# Mutating a nanobody against a Bacteriovorax transcriptional regulatory protein

The target was the transcriptional regulatory protein, C-terminal domain protein, from Bacteriovorax sp. BSW11_IV.

Target sequence: MNKINEAKARNNSTDEIYLVHEDMKLNKKLQTLAINGSDVSISQTEFKFLCYLIHHKDKLIPRDEIVTNVWGENFYITKNNFNTHVSNLRRKIVESIYTIYAIKGAGIKFSKKEI

Starting nanobody (VHH): QVQLQESGGGLVQAGGSLRLSCAASGSISKFYTFDWDRQAPGKQRELVATILSSGDTTYADSVKGRFTISRDNAKNTVYLQMNSLKPEDTAVYYCNAIYLRNPTEGDQYWGQGTQVTVSS

A model of the two together, with the target as the first chain:
């Protein structure tokens, strides 16, 4: 591997701390979010929630699946508390082309906004 | 209330093609999304393809380049063209649609499913 490729390989370790999804840039080490280049205040839990949603874009995700993967196995949350977390995260990403849809009786879906 | 009915499933040899149809009893132009999902025996249902009201499409990685979702608003029908079929594509395929009641909330409607079996 030549010197240029080795330099790119070393720089890839710093690029591995970022998750970039269209208008969103997430720093996985610092657990921070930027949308269209502007920083957005986000909690550690909200960061995990958003990462899970990005990895499952356009999939309808049941509440229990999200609770298990974001809060942990055997964690109990009421429907109202879950809905509050969804609402809070939705508000945090309001400037994005993406949003979180609540689908009655089925779960939530992270997808582009309806035009 | 919209009813969805899938058709076009069947038995096909590996490498073959099938076209699934999802006929709706009402206008599909008012729905936010139509999805095709599939469920193989003993496995969880998985999203295969999505088409938005805008016409934008997305696909599961396992079917990209082989499957194409499309819609015909005049016929109130959504299609899934499945090419280069593999035994791993064997599943019951479900059509479903989401209608938005407001900018952030919606309801989902499902068809009854159609069996696709791909023999090796």
């Amino acid at each position: 591997m030549n010197k240029i490729n080795e330099a790119k390989a070393r720089n890839n370790s710093t690029d591995e701390i970022y998750l970039v999804h269209e208008d969103m840039k997430l720093n996985k080490k610092l657990q921070t979010l930027a949308i269209n280049g502007s920083d957005v205040s986000i909690s550690q839990t909200e960061f995990k929630f958003l990462c899970y949603l990005i990895h499952h874009k356009d999939k309808l995700i049941p509440r229990d699946e999200i609770v298990t993967n974001v809060w942990g196995e055997n964690f109990y949350i009421t429907k109202n508390n879950f809905n509050t977390h969804v609402s809070n995260l939705r508000r945090k990403i309001v400037e994005s082309i993406y949003t979180i849809y609540a689908i009655k009786g089925a779960g939530i879906k992270f997808s582009k906004k309806e035009i | 209330q919209v009813q969805l009915q899938e058709s076009g499933g069947g038995l096909v040899q590996a490498g073959g093609s099938l076209r699934l149809s999802c006929a709706a009893s009402g206008s599909i132009s008012k729905f936010y999304t139509f999805d095709w999902d599939r469920q193989a025996p003993g496995k969880q249902r998985e999203l295969v393809a999505t088409i938005l009201s805008s016409g934008d499409t997305t696909y599961a990685d396992s079917v990209k380049g082989r499957f194409t979702i499309s819609r015909d608003n005049a016929k109130n029908t959504v299609y899934l063209q499945m090419n280069s079929l593999k035994p791993e594509d064997t599943a019951v395929y479900y059509c479903n649609a989401i209608y938005l009641r407001n900018p952030t909330e919606g309801d989902q409607y499902w068809g009854q499913g159609t069996q696709v079996t791909v023999s090796s």

The site comprised target strands carrying Tyr101, Ala102, Ile103, Lys109, Ser111 and Lys112, loops carrying Asp58, Lys104 and Glu114, and Arg90 on a helix. The nanobody's CDR3 paired its backbone with target Ala102 and Lys104, while CDR1, CDR2 and framework Leu47 covered the neighboring surface. Numbering is sequential along each chain, and all mutations were in the binder.

All structures and effects here were computed by a predictive model, and none was confirmed by experiment.

## Design 1: Ile98Val + Leu100Phe + Glu105Ser + Gly106Gln

These four CDR3 mutations were expected to hurt relative to the starting design. Ile98 had packed against target Ile103 and Lys109, Leu100 against target Tyr101 and Glu114, and Gly106 had supplied backbone hydrogen bonds. Glu105 had only grazed the target. The variant could not be placed reliably, and no single mutation could be blamed.

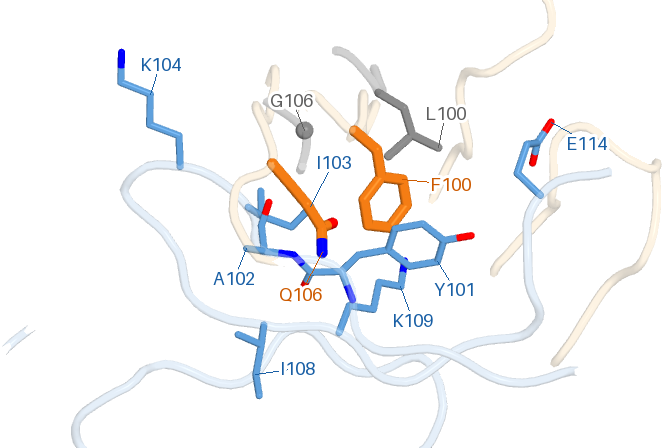
Leu100Phe and Gly106Gln overlaid on the earlier pose near target Tyr101, Ile103 and Glu114, with old side chains gray, new ones orange and target residues blue. Each close-up shows one of several predicted models, with close polar atoms joined by dashes; a bond that most other predictions lack is treated as absent in the text.

## Design 2: Thr104Trp

Predicted affinity decreased with Thr104Trp. The CDR3 threonine had rested on target Arg90 while its backbone bonded to target Ala102. Tryptophan left the binding mode uncertain, perhaps because its large ring could not fit beside that pairing.

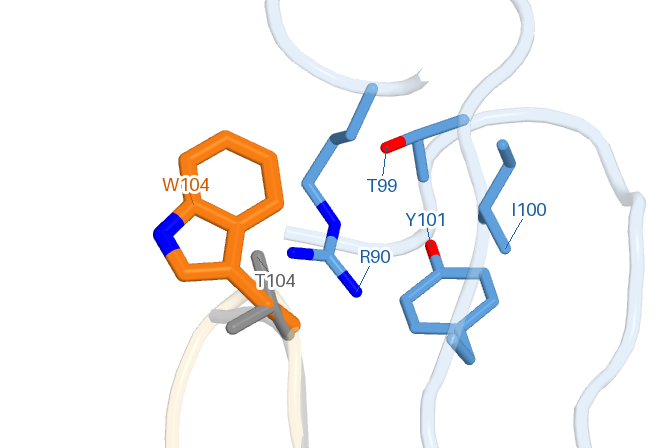
Thr104Trp beside target Arg90, Ile100 and Tyr101.

## Design 3: Asp56Gln + Glu105Leu + Gly106Leu + Asp107Trp

This combination was inferior by the score. The three acidic residues, one in CDR2 and two in CDR3, had made only marginal contact, whereas Gly106 had bonded to the backbone of target Ala102 and Lys104. No dependable pose emerged, possibly because the added bulk disturbed those bonds. The starting design remained the running best.

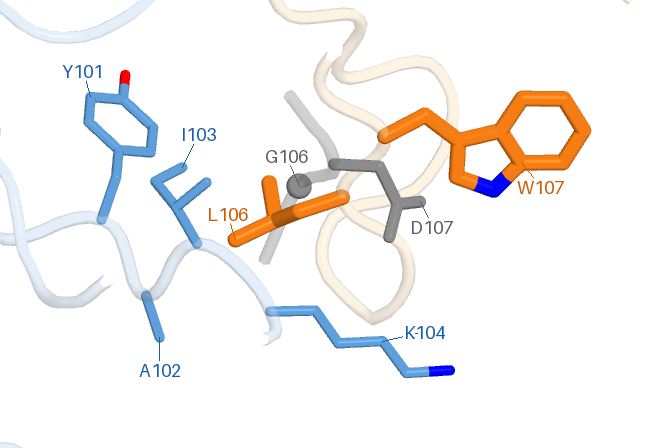
Gly106Leu and Asp107Trp overlaid on the earlier pose near target Ala102, Ile103 and Lys104.

## Design 4: Tyr32His

Tyr32His was expected to enhance affinity and became the running best. In CDR1, tyrosine had packed on target Tyr101 and Glu114 and bonded to the backbone of target Lys112. Histidine kept only the Glu114 packing, but binder Thr33 gained a hydrogen bond to target Lys109. The smaller ring may have let the loop settle more comfortably.

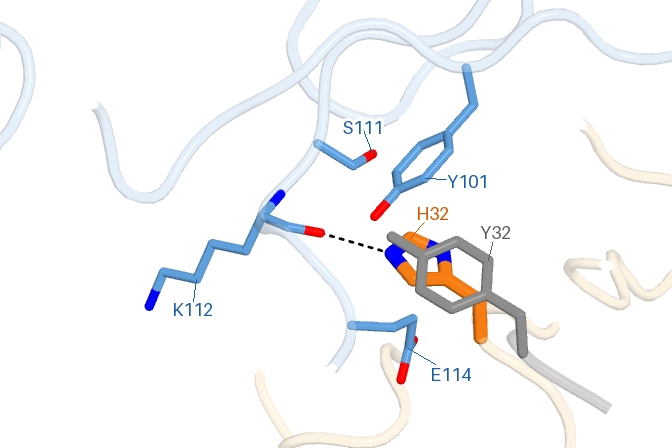
Tyr32His among target Tyr101, Ser111, Lys112 and Glu114.

## Design 5: Asp107Leu

Asp107Leu left predicted affinity about unchanged and was not kept. Leucine packed on target Lys104, which the CDR3 aspartate had merely brushed. However, binder Arg101 came near that same positive charge and Thr33 lost its hydrogen bond, so gains and losses may have canceled.

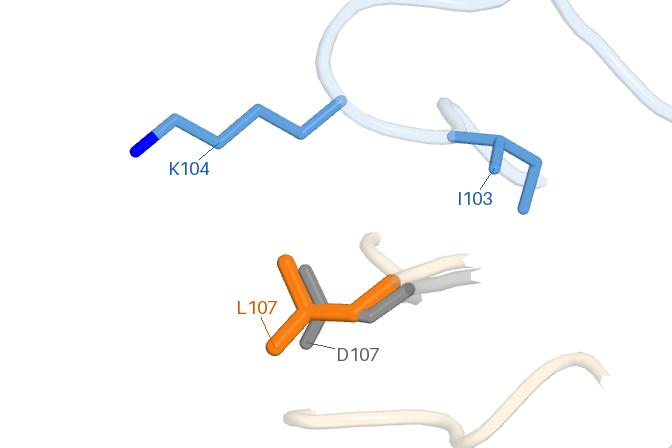
Asp107Leu near target Ile103 and Lys104.

## Design 6: Leu52Tyr + Ser53Arg

Predicted affinity increased sharply with this CDR2 pair, which became the running best. Arg53 replaced serine's hydrogen bond to target Glu114 with a salt bridge, while Tyr52, like leucine, made little contact with target Asp58. The charge pairing was a plausible cause, although neither mutation was tested alone.

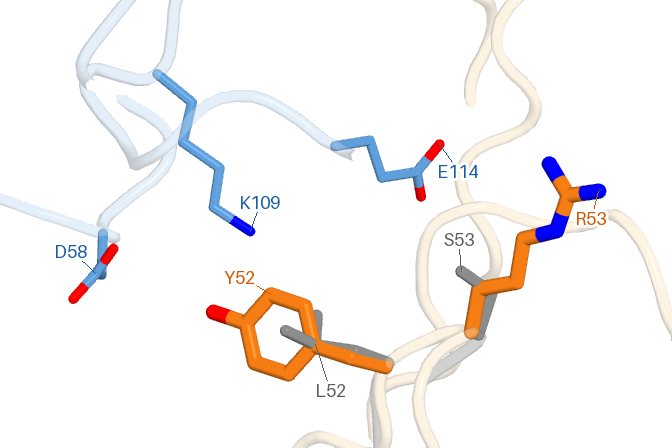
Leu52Tyr and Ser53Arg near target Asp58, Lys109 and Glu114, with the old binder overlaid on the new pose.

## Design 7: Thr50Val + Asp56Glu + Thr58Ser + Ile98Leu

These mutations were superior by the score and were all carried forward. Three CDR2 positions that had lacked stable contacts became engaged. Val50 packed on target Asp58, Ser58 hydrogen-bonded to target Lys57, and the longer Glu56 formed a salt bridge with target Lys112, despite approaching the like-charged target Glu22.

Binder Tyr52 and Gln108 also gained hydrogen bonds to target Ser111 and Lys109, respectively. These additions apparently outweighed looser packing at binder position 98, His32's loss of contact with target Tyr101, and Gly106's lost bond to target Lys104.

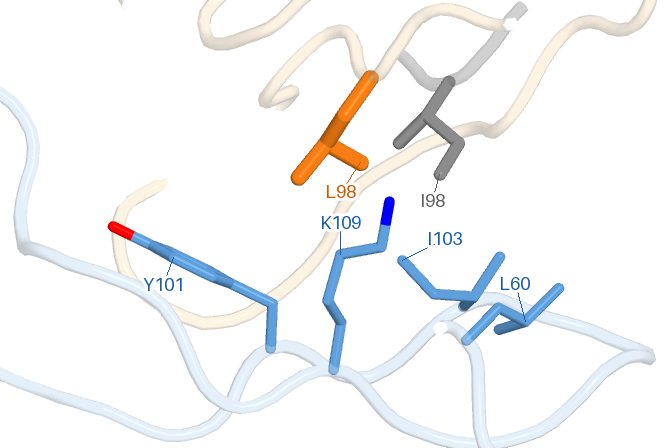
Ile98Leu among target Leu60, Tyr101, Ile103 and Lys109.

## Design 8: Thr104Ile

Thr104Ile was about level with the running best by the score and was set aside. Isoleucine preserved both the packing on target Arg90 and the backbone bond to target Ala102, suggesting that threonine's hydroxyl was dispensable.

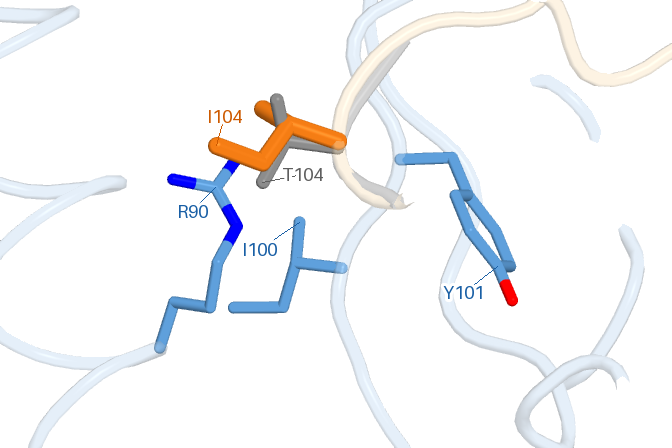
Thr104Ile beside target Arg90, Ile100 and Tyr101.

## Design 9: Phe34Met

Phe34Met was expected to make little difference and was not adopted. Neither side chain at this CDR1 position made lasting contact with the target.

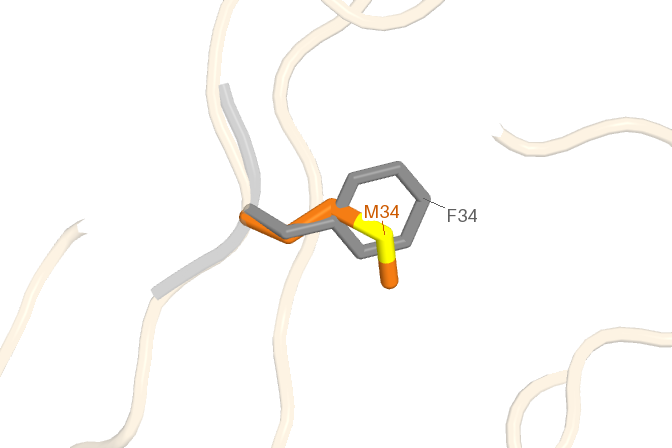
Phe34Met, with no target residue close enough to be drawn.

## Design 10: Glu56Gln + Gly106Met

This pair was expected to reduce affinity greatly. Neutral Gln56 lost the salt bridge and packing with target Lys112. Met106 added packing on target Tyr101 and Ile103 and a backbone bond to target Lys104, but the nanobody shifted. Binder His32 traded hydrogen bonds with target Ser111 and Lys112 for ones with Lys109 and Glu114, and binder Asp35 lost its salt bridge to target Lys109. Either mutation could have driven the decline.

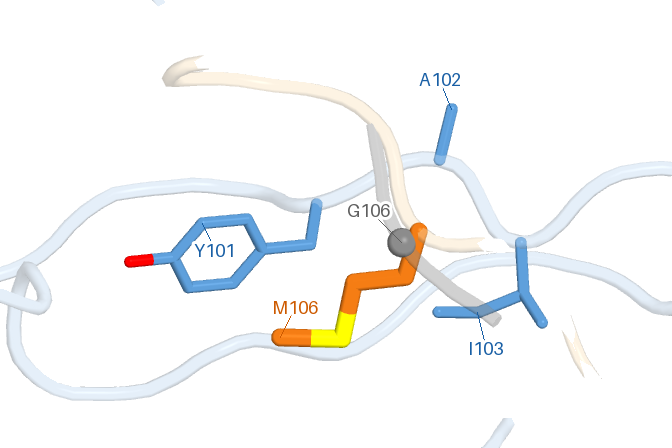
Gly106Met against target Tyr101, Ala102 and Ile103.

## Design 11: Thr33Tyr + Thr104Leu

Predicted affinity decreased steeply with these two mutations. Thr33 in CDR1 had lain at the edge of contact with target Asp58, Lys109 and Ser111, and Thr104 had packed on target Arg90. The variant had no trustworthy pose. Tyrosine may have crowded the interface, or leucine, which lacks threonine's branch next to the backbone, may have suited CDR3 poorly.

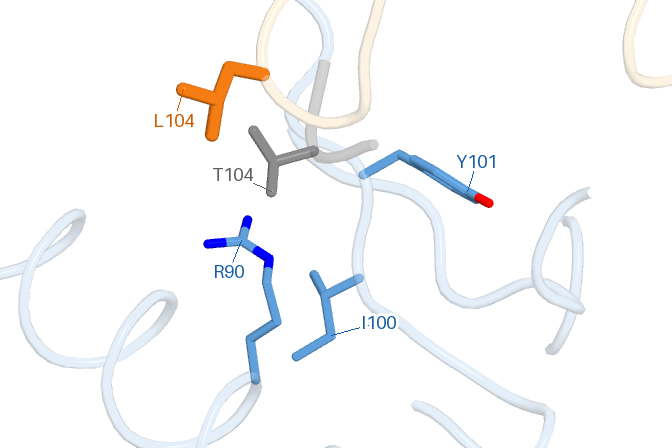
Thr104Leu overlaid on the earlier pose near target Arg90, Ile100 and Tyr101.

## Design 12: Ser58Leu

Ser58Leu was expected to hurt considerably. Leucine replaced serine's hydrogen bond to target Lys57 with packing, and binder Tyr52 lost its bond to target Ser111. A larger, nonpolar side chain seemed to disturb the polar contacts of CDR2.

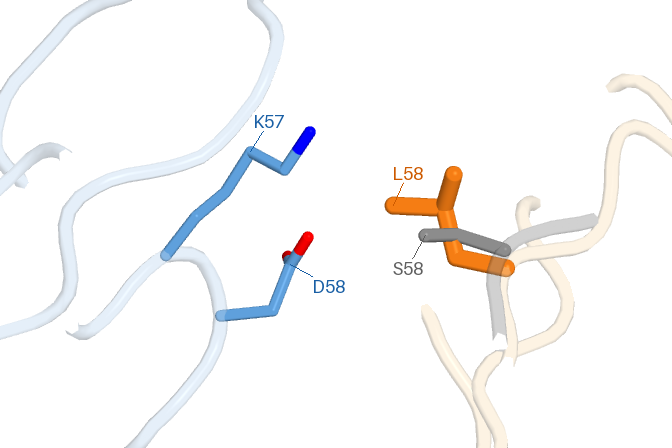
Ser58Leu beside target Lys57 and Asp58.

## Design 13: Tyr52Gln

Tyr52Gln was far inferior by the score. By this stage, the tyrosine hydrogen-bonded to target Asp58, Ser111 and the Lys112 backbone, and also packed on Lys112. Glutamine hardly reached any of them, suggesting that polarity could not substitute for the ring's reach and rigidity.

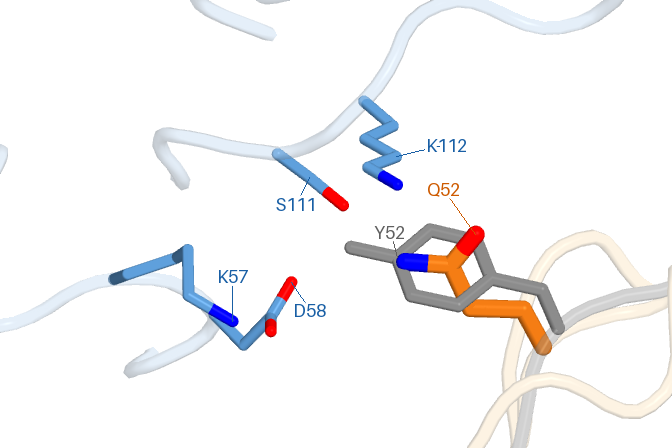
Tyr52Gln among target Asp58, Ser111 and Lys112.

## Design 14: Thr104Val

With Thr104Val, predicted affinity held roughly steady, so threonine stayed. Valine retained the contacts with target Arg90 and Ala102. Like threonine and isoleucine, it branches at the beta carbon, a shape that favors an extended backbone and may have supported the pairing.

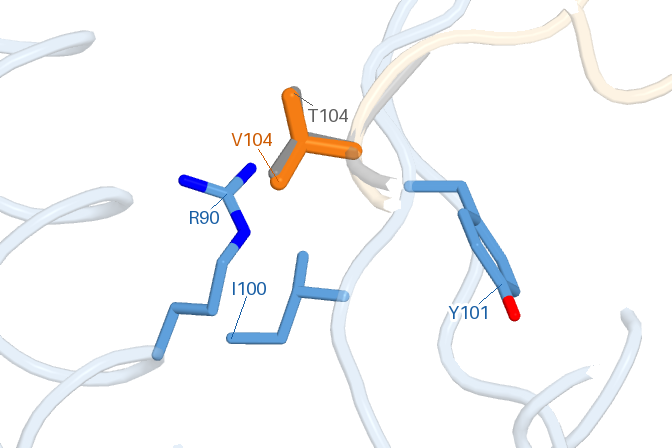
Thr104Val beside target Arg90, Ile100 and Tyr101.

## Design 15: Tyr52Arg + Leu100Phe

Together these were expected to reduce affinity substantially. Arg52 formed salt bridges with target Asp58 and Glu114, Phe100 kept leucine's packing partners, and binder Leu98 packed more closely. Yet binder Arg53 lost its bridge to target Glu114, and the bonds from Tyr52 and His32 to the target Lys112 backbone disappeared, as did His32's bond to target Ser111. The adjacent arginines may have competed, though an effect of Phe100 could not be excluded.

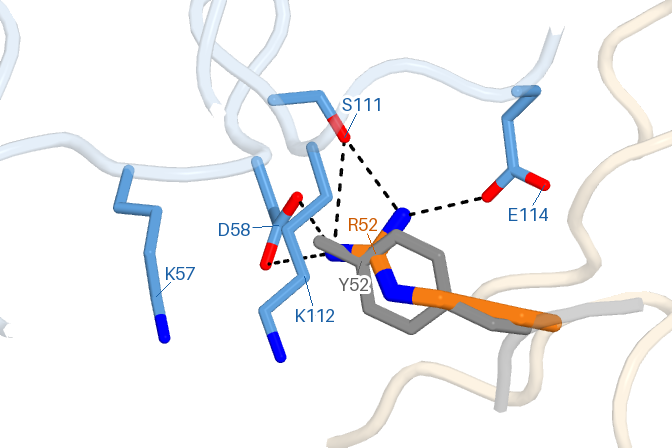
Tyr52Arg among target Asp58, Ser111, Lys112 and Glu114.

## Design 16: Arg53His + Pro103Met + Glu105Phe + Gly106Met

This set was expected to hurt badly. The shorter His53 lost the salt bridge to target Glu114. In CDR3, Met103 remained peripheral, Phe105 packed on target Ala102, and Met106 packed on target Tyr101 and Ile103. As in design 10, the pose moved, breaking binder His32's hydrogen bonds and Asp35's salt bridge. Met106 was common to both, hinting that bulk there displaced the nanobody.

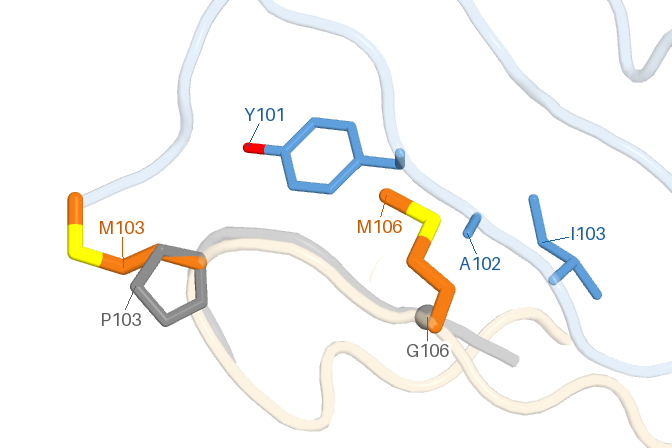
Gly106Met and Pro103Met near target Tyr101, Ala102 and Ile103.

## Design 17: Gly106Pro

Gly106Pro brought a large decrease in predicted affinity. Glycine had hydrogen-bonded to the backbone of target Ala102, whereas the proline variant found no convincing placement. Proline lacks an amide hydrogen and restricts backbone angles, either of which could have prevented the pairing.

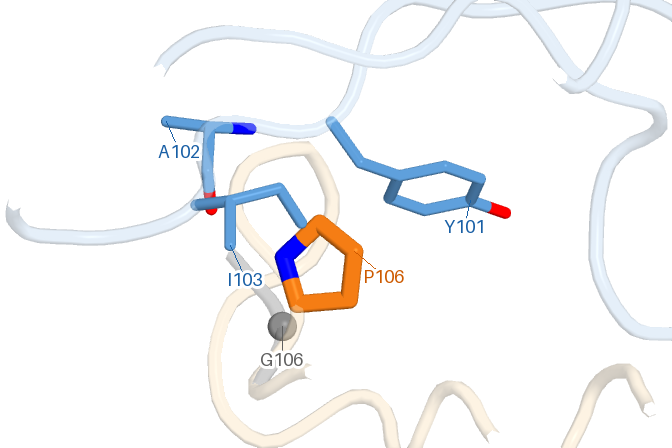
Gly106Pro overlaid on the earlier pose near target Tyr101, Ala102 and Ile103.

## Design 18: Asp35Ala

Asp35Ala was expected to help and became the running best. It removed a CDR1 salt bridge to target Lys109, and alanine made no stable contact in its place. Meanwhile, binder framework Arg45 gained hydrogen bonds to target Lys59 and Leu60. Shielding the aspartate from water may have cost more than its bridge returned, or the smaller residue may have let the framework approach.

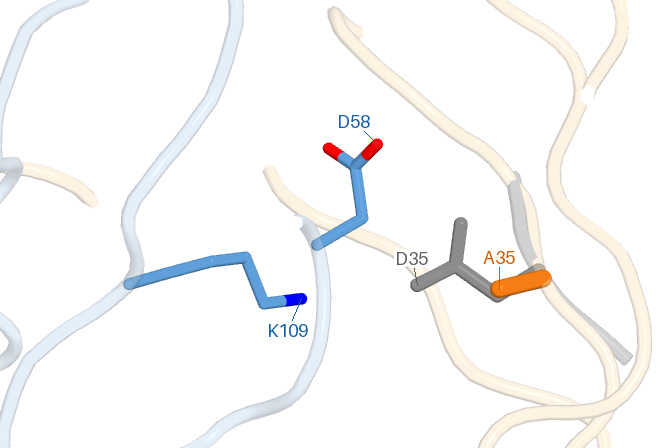
Asp35Ala near target Asp58 and Lys109.

## Design 19: Leu100Ala

Leu100Ala was markedly inferior by the score and was rejected. Leucine had packed against target Tyr101 and Glu114, and with alanine the complex could no longer be modelled with confidence. A methyl group was probably too small to fill that space.

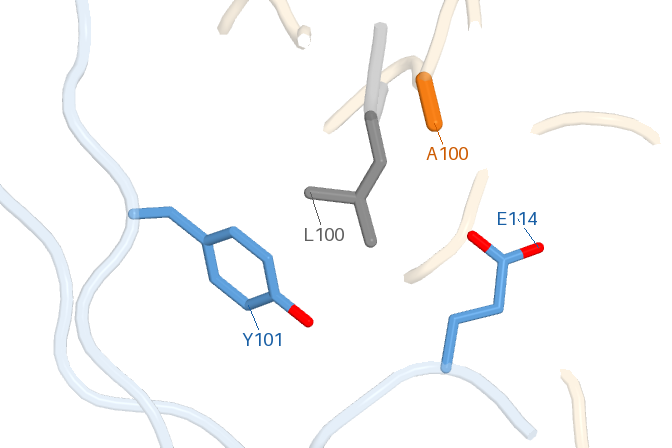
Leu100Ala overlaid on the earlier pose near target Tyr101 and Glu114.

## The final design

Design 18 was the overall best, with a confidently predicted interface, and was far superior to the start by the score. It carried Tyr32His + Asp35Ala + Thr50Val + Leu52Tyr + Ser53Arg + Asp56Glu + Thr58Ser + Ile98Leu.

Final sequence: QVQLQESGGGLVQAGGSLRLSCAASGSISKFHTFAWDRQAPGKQRELVAVIYRSGETSYADSVKGRFTISRDNAKNTVYLQMNSLKPEDTAVYYCNALYLRNPTEGDQYWGQGTQVTVSS

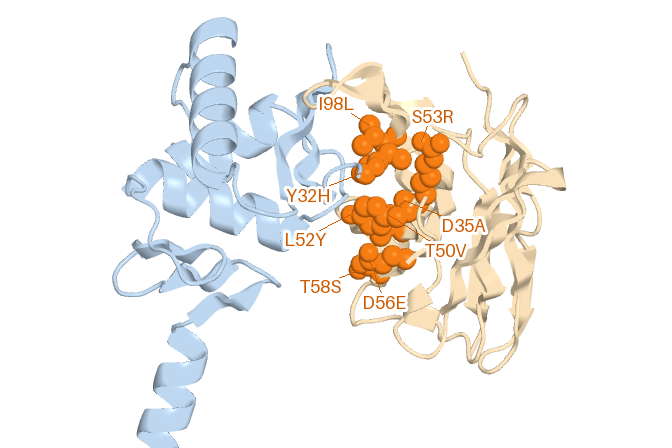
The final complex, with the target pale blue, the binder pale orange and side chains that differ from the start as orange spheres.

## What this target wants from a binder

The predictions favored a polar network around target Asp58, Ser111, Lys112 and Glu114. Binder Tyr52 provided a ring with a hydrogen-bonding tip, supported by the compact His32. Arg53 supplied a long positive side chain for target Glu114, and Glu56 a negative one for target Lys112, although both charges were tested only alongside other mutations. Serine was preferred to leucine at binder position 58, and alanine to aspartate at 35.

In CDR3, they favored leucine at 100 against target Tyr101, a beta-branched residue at 104 against target Arg90, and glycine at 106 for backbone pairing with target Ala102. Binder Leu98 and Gln108, with framework Arg45, Leu47 and Trp110, extended the interface.

The predictions argued against replacing binder Tyr52, trimming Leu100 to alanine, or placing tryptophan at 104. Every design that replaced Gly106 also fared worse, though only proline was tested alone. Extra packing or salt bridges did not raise predicted affinity when they came at the expense of the existing hydrogen-bond network.